# Fitting a helical minibinder to a phage tail protein

A methionine on a loop, just ahead of a helix bearing a tryptophan and an aspartate, is the landmark of this site on a Lachnospiraceae phage tail protein. Facing it is an 82-residue helical minibinder. Every structure and binding effect described here is inferred by computation, and none has been observed experimentally.

Target: MGGYYWTTKEGDMWDLIAWKVYGDESRTDLLMGAQENAIFLTTTIFLDGVKIWCPYFDAEDPDTEEELPPWRDVE

Starting binder: SLMHAMLLSEFRKHLSEYKNGQMSAYEFRRVARIDARAFAILNPDIPEFKEFRKAFKKASDKELLKLAEDFLPFIEKVVANN

Folding the sequences together gives this model.
Amino acid sequence: MGGYYWTTKEGDMWDLIAWKVYGDESRTDLLMGAQENAIFLTTTIFLDGVKIWCPYFDAEDPDTEEELPPWRDVE
Amino acid sequence: SLMHAMLLSEFRKHLSEYKNGQMSAYEFRRVARIDARAFAILNPDIPEFKEFRKAFKKASDKELLKLAEDFLPFIEKVVANN
Repeated sequence: MGGYYWTTKEGDMWDLIAWKVYGDESRTDLLMGAQENAIFLTTTIFLDGVKIWCPYFDAEDPDTEEELPPWRDVE
Repeated sequence: SLMHAMLLSEFRKHLSEYKNGQMSAYEFRRVARIDARAFAILNPDIPEFKEFRKAFKKASDKELLKLAEDFLPFIEKVVANN
């Protein structure tokens, strides 16, 4: 449940925020799925100054399943 | 639900912008994938939203409109049932 609040700039989108925060757009679901961000779920393009909760992620997070290596599927 | 209706309204707006040339294929692909992710979060028991998200990533620019026009009636049905 750990994390930190991150402040948007005008024009940010969920995928860009994931890239800025985690260095990885595949982590977009981690942001969008956080209960703290539920009120922003219908926002596509952000204005400046929105506080987004950015959970710390780890290997056990079940929400992250895309971008598996081509030679390895989920077993 | 109101969140379902708002998401559908957002997707319709973005699709219209793409059709009208107000949004590039690059921008629309990003938006469509975000919309599919939002629907997946609201409907965790409907696996097709994850499949659409993946399909939007893989679709060529030529395939993008057809895919969006397949997605639209699917989300309309889901919204009507929620």

The binder's second helix runs from that methionine, Met13, across the target's Trp14, Met32 and Leu41, while its first helix lies along a target loop carrying Thr42 and Thr44. Each design makes substitutions in the incumbent, the best binder so far.

## Design 1

We begin with glutamate in place of Arg30, a helix 2 residue that rests on the target's Met13 and forms a salt bridge with its Asp15. This variant is predicted to be a much weaker binder than the starting design. Glu30 still touches Met13 but puts a negative charge beside Asp15, probably turning attraction into repulsion. The binder's Ile34 also loses Met13.

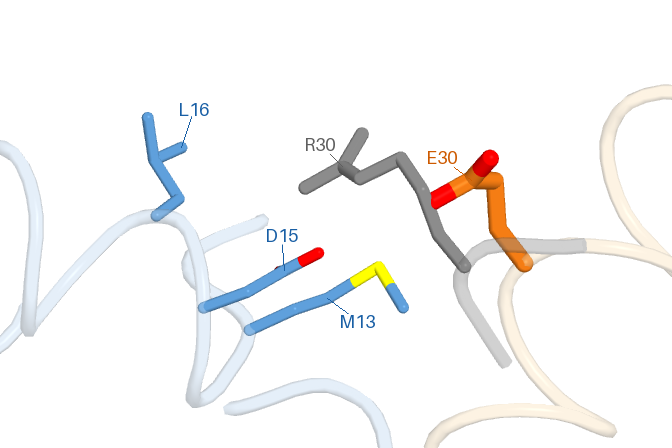
Glutamate (orange) in place of Arg30 (gray), with the target's Met13, Asp15 and Leu16 in blue. Throughout, dashed lines are the polar contacts of just the one model drawn; the description keeps to bonds found in a majority of the models.

## Design 2

This design has alanine in place of Met6, which leans on the target's Thr42 from helix 1, and tyrosine in place of Lys50, a helix 3 residue with no regular partner. In the model, the pair appears to leave binding no better or worse. Ala6 still meets Thr42 and Tyr50 finds no lasting contact, suggesting that neither original side chain is essential. Neither substitution is kept.

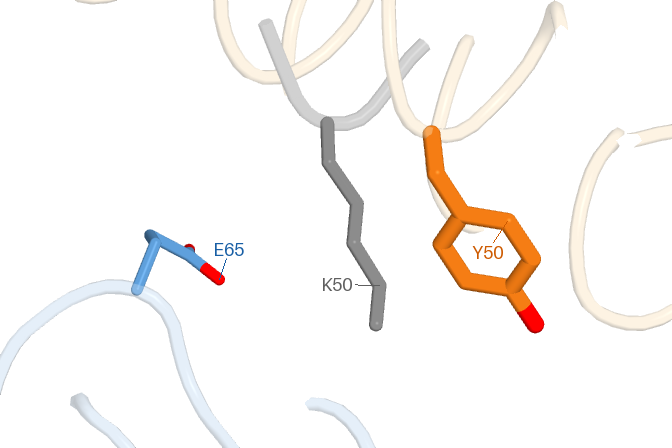
Tyrosine in place of Lys50, with the target's Glu65.

## Design 3

Valine in place of Arg30 again removes the side chain that spans the target's Met13 and Asp15. The change sharply decreases predicted affinity. The binder cannot be placed reliably, so there are no contacts to read. Since valine is uncharged, losing the arginine seems costly even without repulsion.

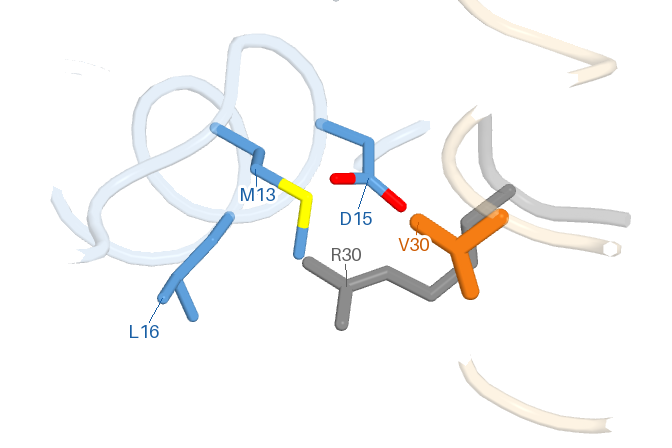
Valine in place of Arg30, with the target's Met13, Asp15 and Leu16.

## Design 4

Next comes valine in place of Ala38, whose methyl group on helix 2 sits against the target's Leu41. Modelled affinity probably sinks far below the incumbent's. No trustworthy arrangement of the complex emerges, but a branched side chain may be too bulky here, and valine also suits a helix less well.

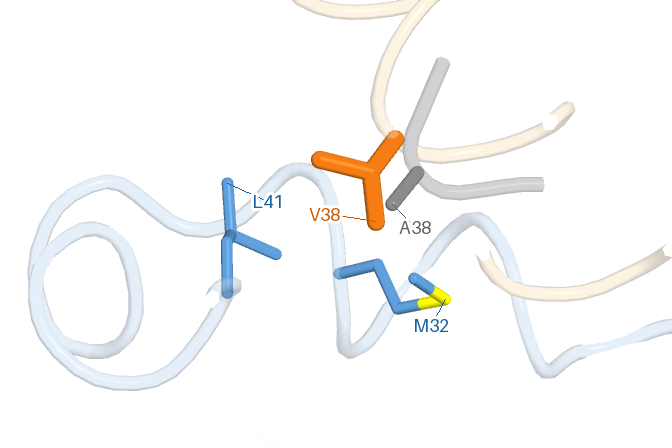
Valine in place of Ala38, with the target's Met32 and Leu41.

## Design 5

On helix 1, lysine in place of Glu10 reverses a charge that only grazes the target's Thr42 and Thr44. Relative to the incumbent, this seems to favor complex formation in the model, and Lys10 is carried forward. It brushes the threonines just as lightly, while the binder's Met3 leaves the target's Leu41, so the contacts do not explain the gain. The target is acidic overall, and longer-range electrostatics may contribute.

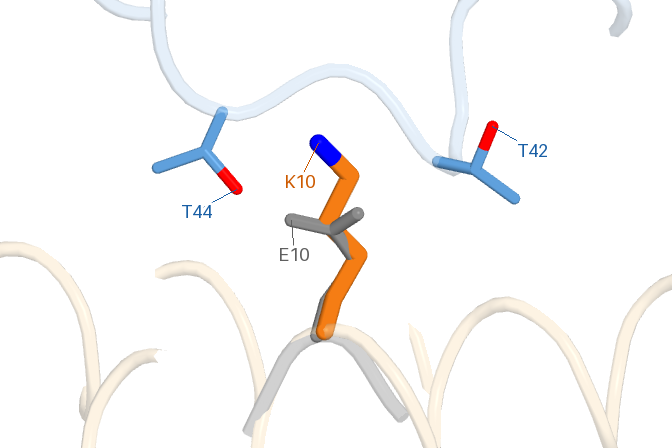
Lysine in place of Glu10, with the target's Thr42 and Thr44.

## Design 6

Arginine in place of Lys10 keeps the positive charge at that glancing contact with the target's Thr42 and Thr44. Computed binding comes out much weaker than for the incumbent. Yet Arg10 hydrogen-bonds to Thr44 and the backbone of Thr42, and the binder's Met3 regains the target's Leu41. These contacts cannot account for the loss, though the larger guanidinium group may be awkward to accommodate.

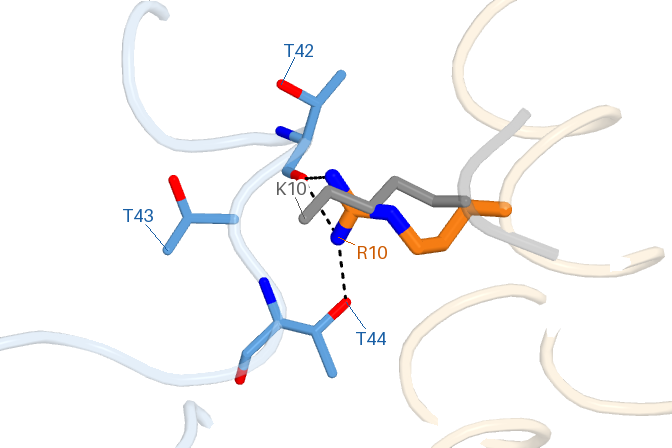
Arginine in place of Lys10, with the target's Thr42, Thr43 and Thr44.

## Design 7

Valine in place of Met6 shortens a side chain lying on the target's Thr42. The variant is predicted to bind about as well as the incumbent, which stays. Val6 holds the same contact and the binder's Met3 picks up the target's Leu41. A modest nonpolar surface seems sufficient at position 6.

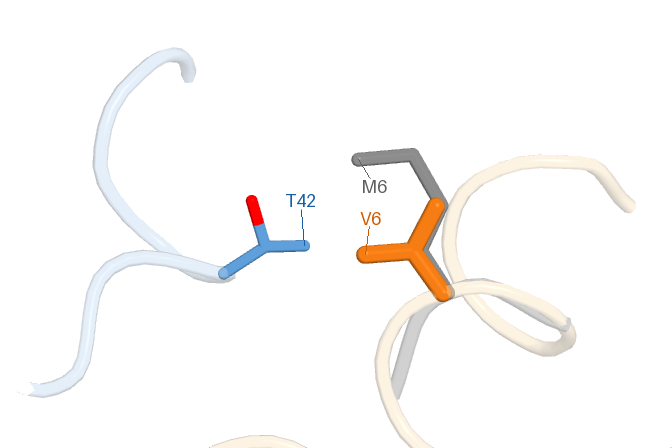
Valine in place of Met6 by the target's Thr42, with the old binder laid onto the new pose.

## Design 8

Here we have methionine in place of Glu27, a helix 2 residue without a consistent target contact. In the model, this appears to leave the binder better at binding, and the design becomes the incumbent. Met27 settles against the target's Met13, and the binder's Lys10 gains a hydrogen bond to the target's Thr44. Covering more of Met13 plausibly helps, as may shedding another negative charge.

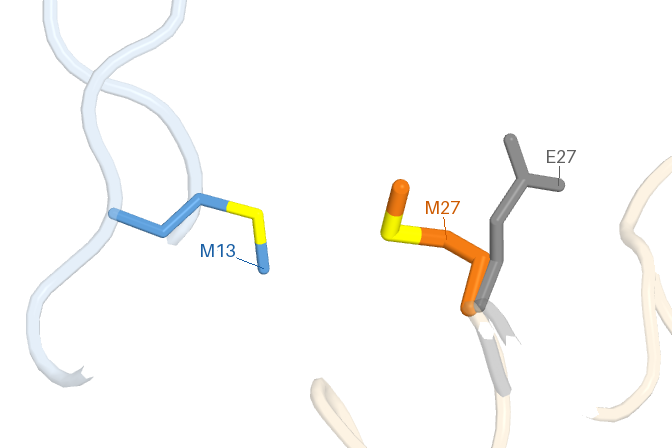
Methionine in place of Glu27 by the target's Met13, with the old binder laid onto the new pose.

## Design 9

Glycine in place of Ala38 removes the methyl group that meets the target's Leu41. The change decreases predicted affinity. Gly38 only skims the target's Met32 and Leu41, and the binder's Arg37 stops packing against the target's Asp29, although Met3 reaches Leu41. Glycine probably leaves a gap and loosens the helix.

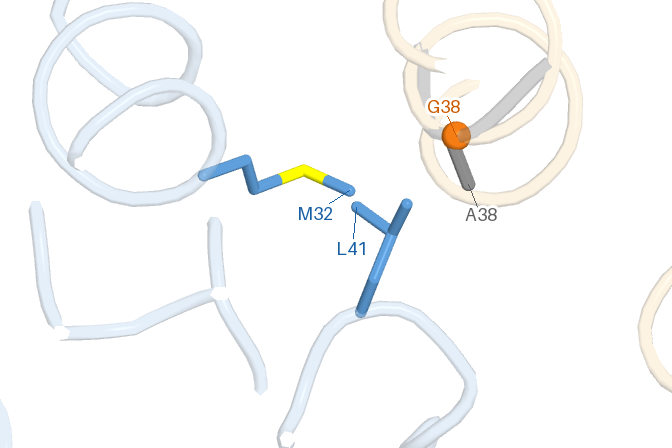
Glycine in place of Ala38 by the target's Met32 and Leu41, with the old binder laid onto the new pose.

## Design 10

Phenylalanine in place of His14 exchanges the helix 1 ring that lies on the target's Thr44. Modelled affinity probably stays level with the incumbent's, and histidine remains. Phe14 touches the target's Ile45 as well as Thr44, while the binder's Ile41 loses the target's Gly33. The wider nonpolar contact seems to bring no net benefit.

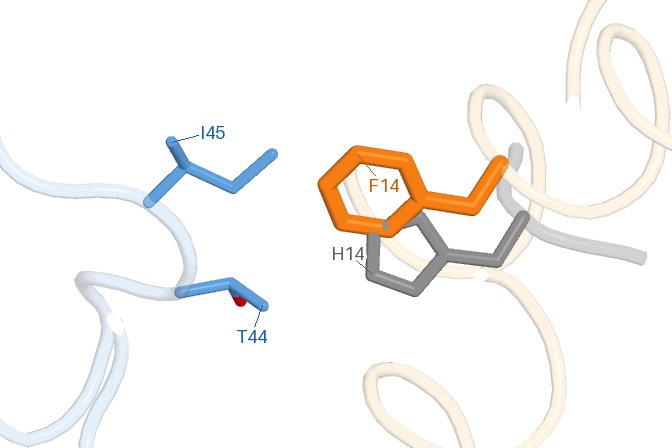
Phenylalanine in place of His14, with the target's Thr44 and Ile45.

## Design 11

Arginine in place of Met6 brings a charge to the contact with the target's Thr42. In the prediction, this seems to leave complex formation essentially unaffected, so the incumbent stands. The binder shifts, but Arg6 still lies against Thr42, perhaps with its charged tip out in solvent.

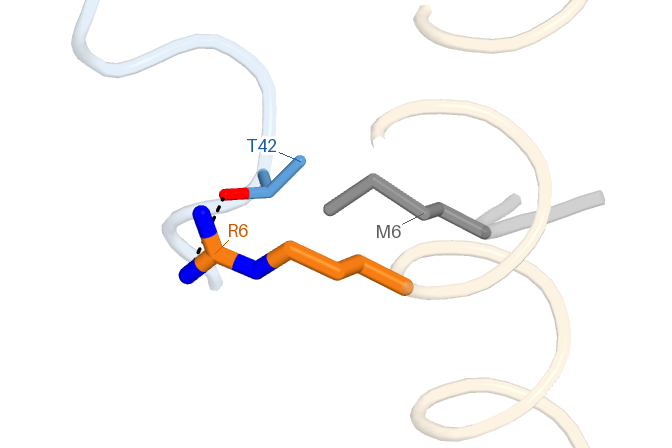
Arginine in place of Met6, with the target's Thr42.

## Design 12

This design combines phenylalanine in place of Leu42 on helix 2 with arginine in place of Lys50. In the incumbent, neither residue touches the target consistently. Computed binding comes out weaker. Phe42 meets the target's Leu41 and Arg50 its Glu65, but despite other added contacts, the binder's Ala38 loses Leu41 and its Lys10 stops packing against the target's Thr42. The large ring may lift Ala38 away, though the two substitutions cannot be separated.

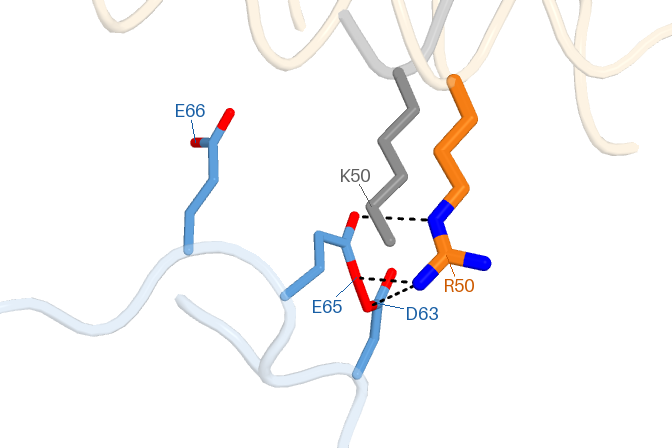
Arginine in place of Lys50, with the target's Asp63, Glu65 and Glu66.

## Design 13

Glutamate in place of Met6 and isoleucine in place of Met27 alter the contacts with the target's Thr42 and Met13, respectively. The variant is predicted to be about the same as the incumbent in binding, and is not kept. In a shifted pose, Glu6 hydrogen-bonds to Thr42, Ile27 scarcely reaches Met13, and the binder's Asp35 takes over from Lys10 in bonding to the target's Thr44. Gains and losses may cancel.

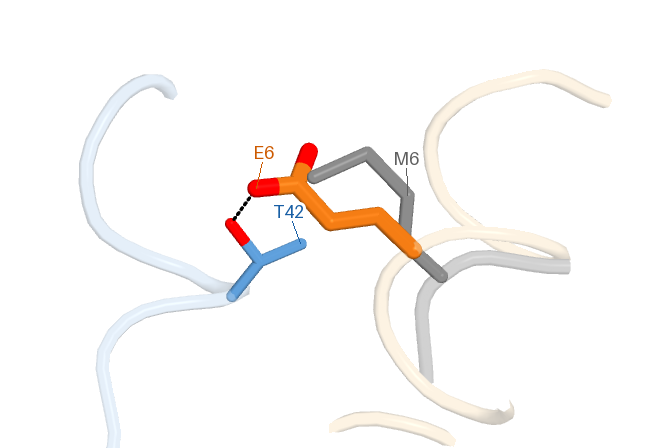
Glutamate in place of Met6, with the target's Thr42.

## Design 14

Leucine in place of Ile34 reshapes a central helix 2 residue nestled among the target's Met13, Trp14 and Met32. In the model, the binder appears no better or worse at binding, and isoleucine stays. The pose moves, Leu34 lies against the target's Met13 and Asp15, and the binder's His14 hydrogen-bonds to the target's Thr44. The interface seems able to adjust to a similarly sized hydrophobic group.

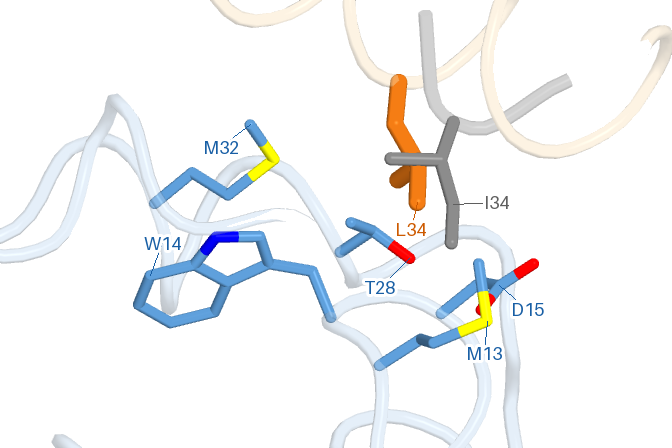
Leucine in place of Ile34, with the target's Met13, Trp14, Asp15, Thr28 and Met32.

## Design 15

Now we have histidine in place of Ile41, which covers the target's Met32, Gly33 and Leu41 from helix 2, and tryptophan in place of Arg53, which grazes its Asp29 from helix 3. Together they greatly decrease predicted affinity. The binder shifts and both new rings meet Asp29, with His41 hydrogen-bonding to it but giving up Leu41. Lost hydrophobic cover, lost positive charge or both could be responsible.

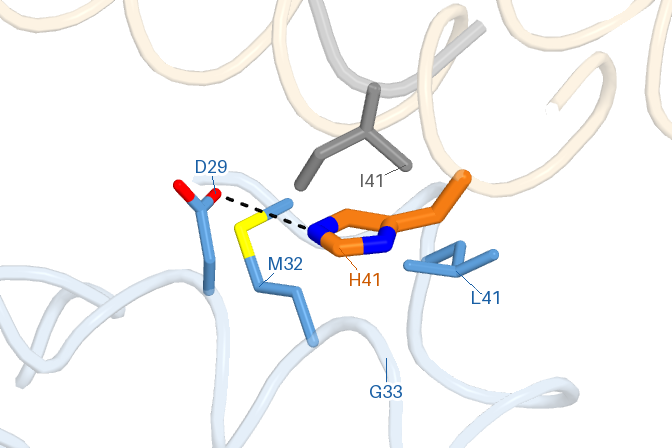
Histidine in place of Ile41, with the target's Asp29, Met32, Gly33 and Leu41.

## Design 16

Methionine in place of Leu7, a helix 1 contact for the target's Thr42, comes with threonine in place of Ala38, against its Leu41. Modelled affinity probably falls far below the incumbent's. Met7 keeps Thr42, and Thr38 both touches Leu41 and hydrogen-bonds to its backbone, while the binder's Lys10 loses its bond to the target's Thr44. The earlier valine result makes crowding at position 38 the likelier cause, without clearing Met7.

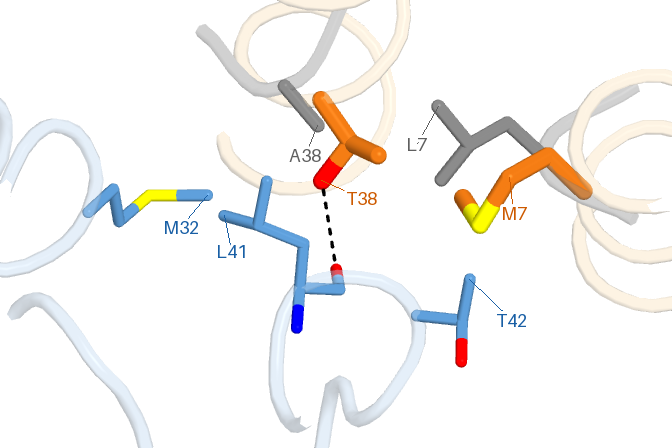
Threonine in place of Ala38 and methionine in place of Leu7, with the target's Met32, Leu41 and Thr42.

## Design 17

Arginine in place of Lys54 on helix 3 and tyrosine in place of Phe71 on helix 4 change two residues with no persistent target contact. The pair seems to favor complex formation in the model, and both are kept. Neither new residue engages the target steadily. Elsewhere, the binder's Arg53 gains a salt bridge to the target's Asp29 and Met3 regains its Leu41, while Lys10 loses the hydrogen bond to its Thr44 and Ile41 leaves its Gly33. The effect is presumably indirect, and cannot be assigned to either substitution alone.

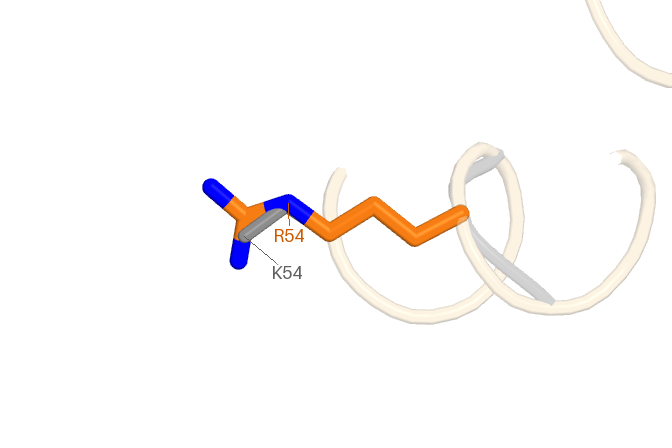
Arginine in place of Lys54, with the old binder laid onto the new pose and no target residue near enough to draw.

## Design 18

Aspartate in place of Leu42 changes a side chain that, in this incumbent, rests on the target's Leu41. Computed binding comes out far weaker. Asp42 finds no stable partner, the binder's Ala38 loses Leu41, and its Lys10 loses a hydrogen bond to the backbone of the target's Thr42. A carboxylate is probably a poor neighbor for this nonpolar patch.

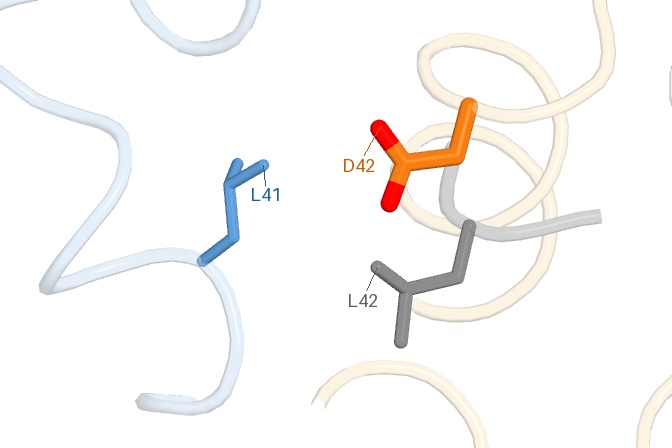
Aspartate in place of Leu42, with the target's Leu41.

## What this target wants

The best binder is design 17, predicted to bind far better than the start. It carries lysine in place of Glu10, methionine in place of Glu27, arginine in place of Lys54 and tyrosine in place of Phe71.

Final binder: SLMHAMLLSKFRKHLSEYKNGQMSAYMFRRVARIDARAFAILNPDIPEFKEFRRAFKKASDKELLKLAEDYLPFIEKVVANN

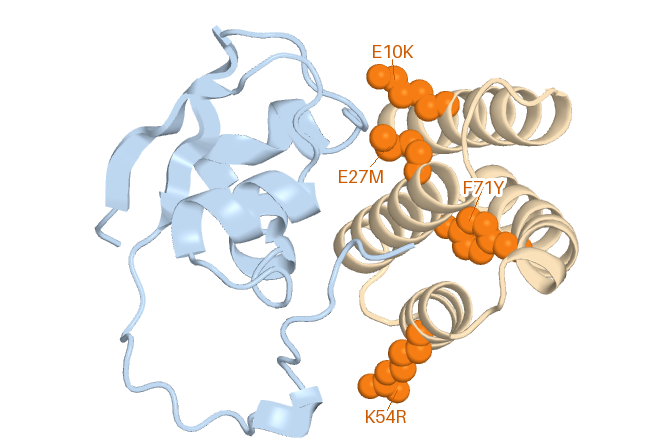
The final complex, with the target pale blue, the binder pale orange and the side chains that differ from the start as orange spheres.

The predictions favor a hydrophobic stripe on helix 2, bordered by positive charges. The binder's Met27 and Ile34 cover the target's Met13, with leucine tolerated at 34, and its Ala38, Ile41 and Leu42 gather around the target's Leu41. Arg30 pairs with the target's Asp15, and Arg37 and Arg53 with its Asp29. Position 38 appears sized for alanine, since both smaller and branched replacements fare worse.

Along the target's threonine loop, the predictions prefer lysine at binder position 10 to glutamate or arginine, accept histidine or phenylalanine at 14, and allow wide variety at 6. Away from the interface, they favor Arg54 and Tyr71 as a pair.

They argue against replacing Arg30, resizing Ala38 or putting an acid at 42 and, less certainly, against rings at binder positions 41, 42 and 53. An extra hydrogen bond is a poor guide by itself, because several designs that gain one are predicted to bind much more weakly.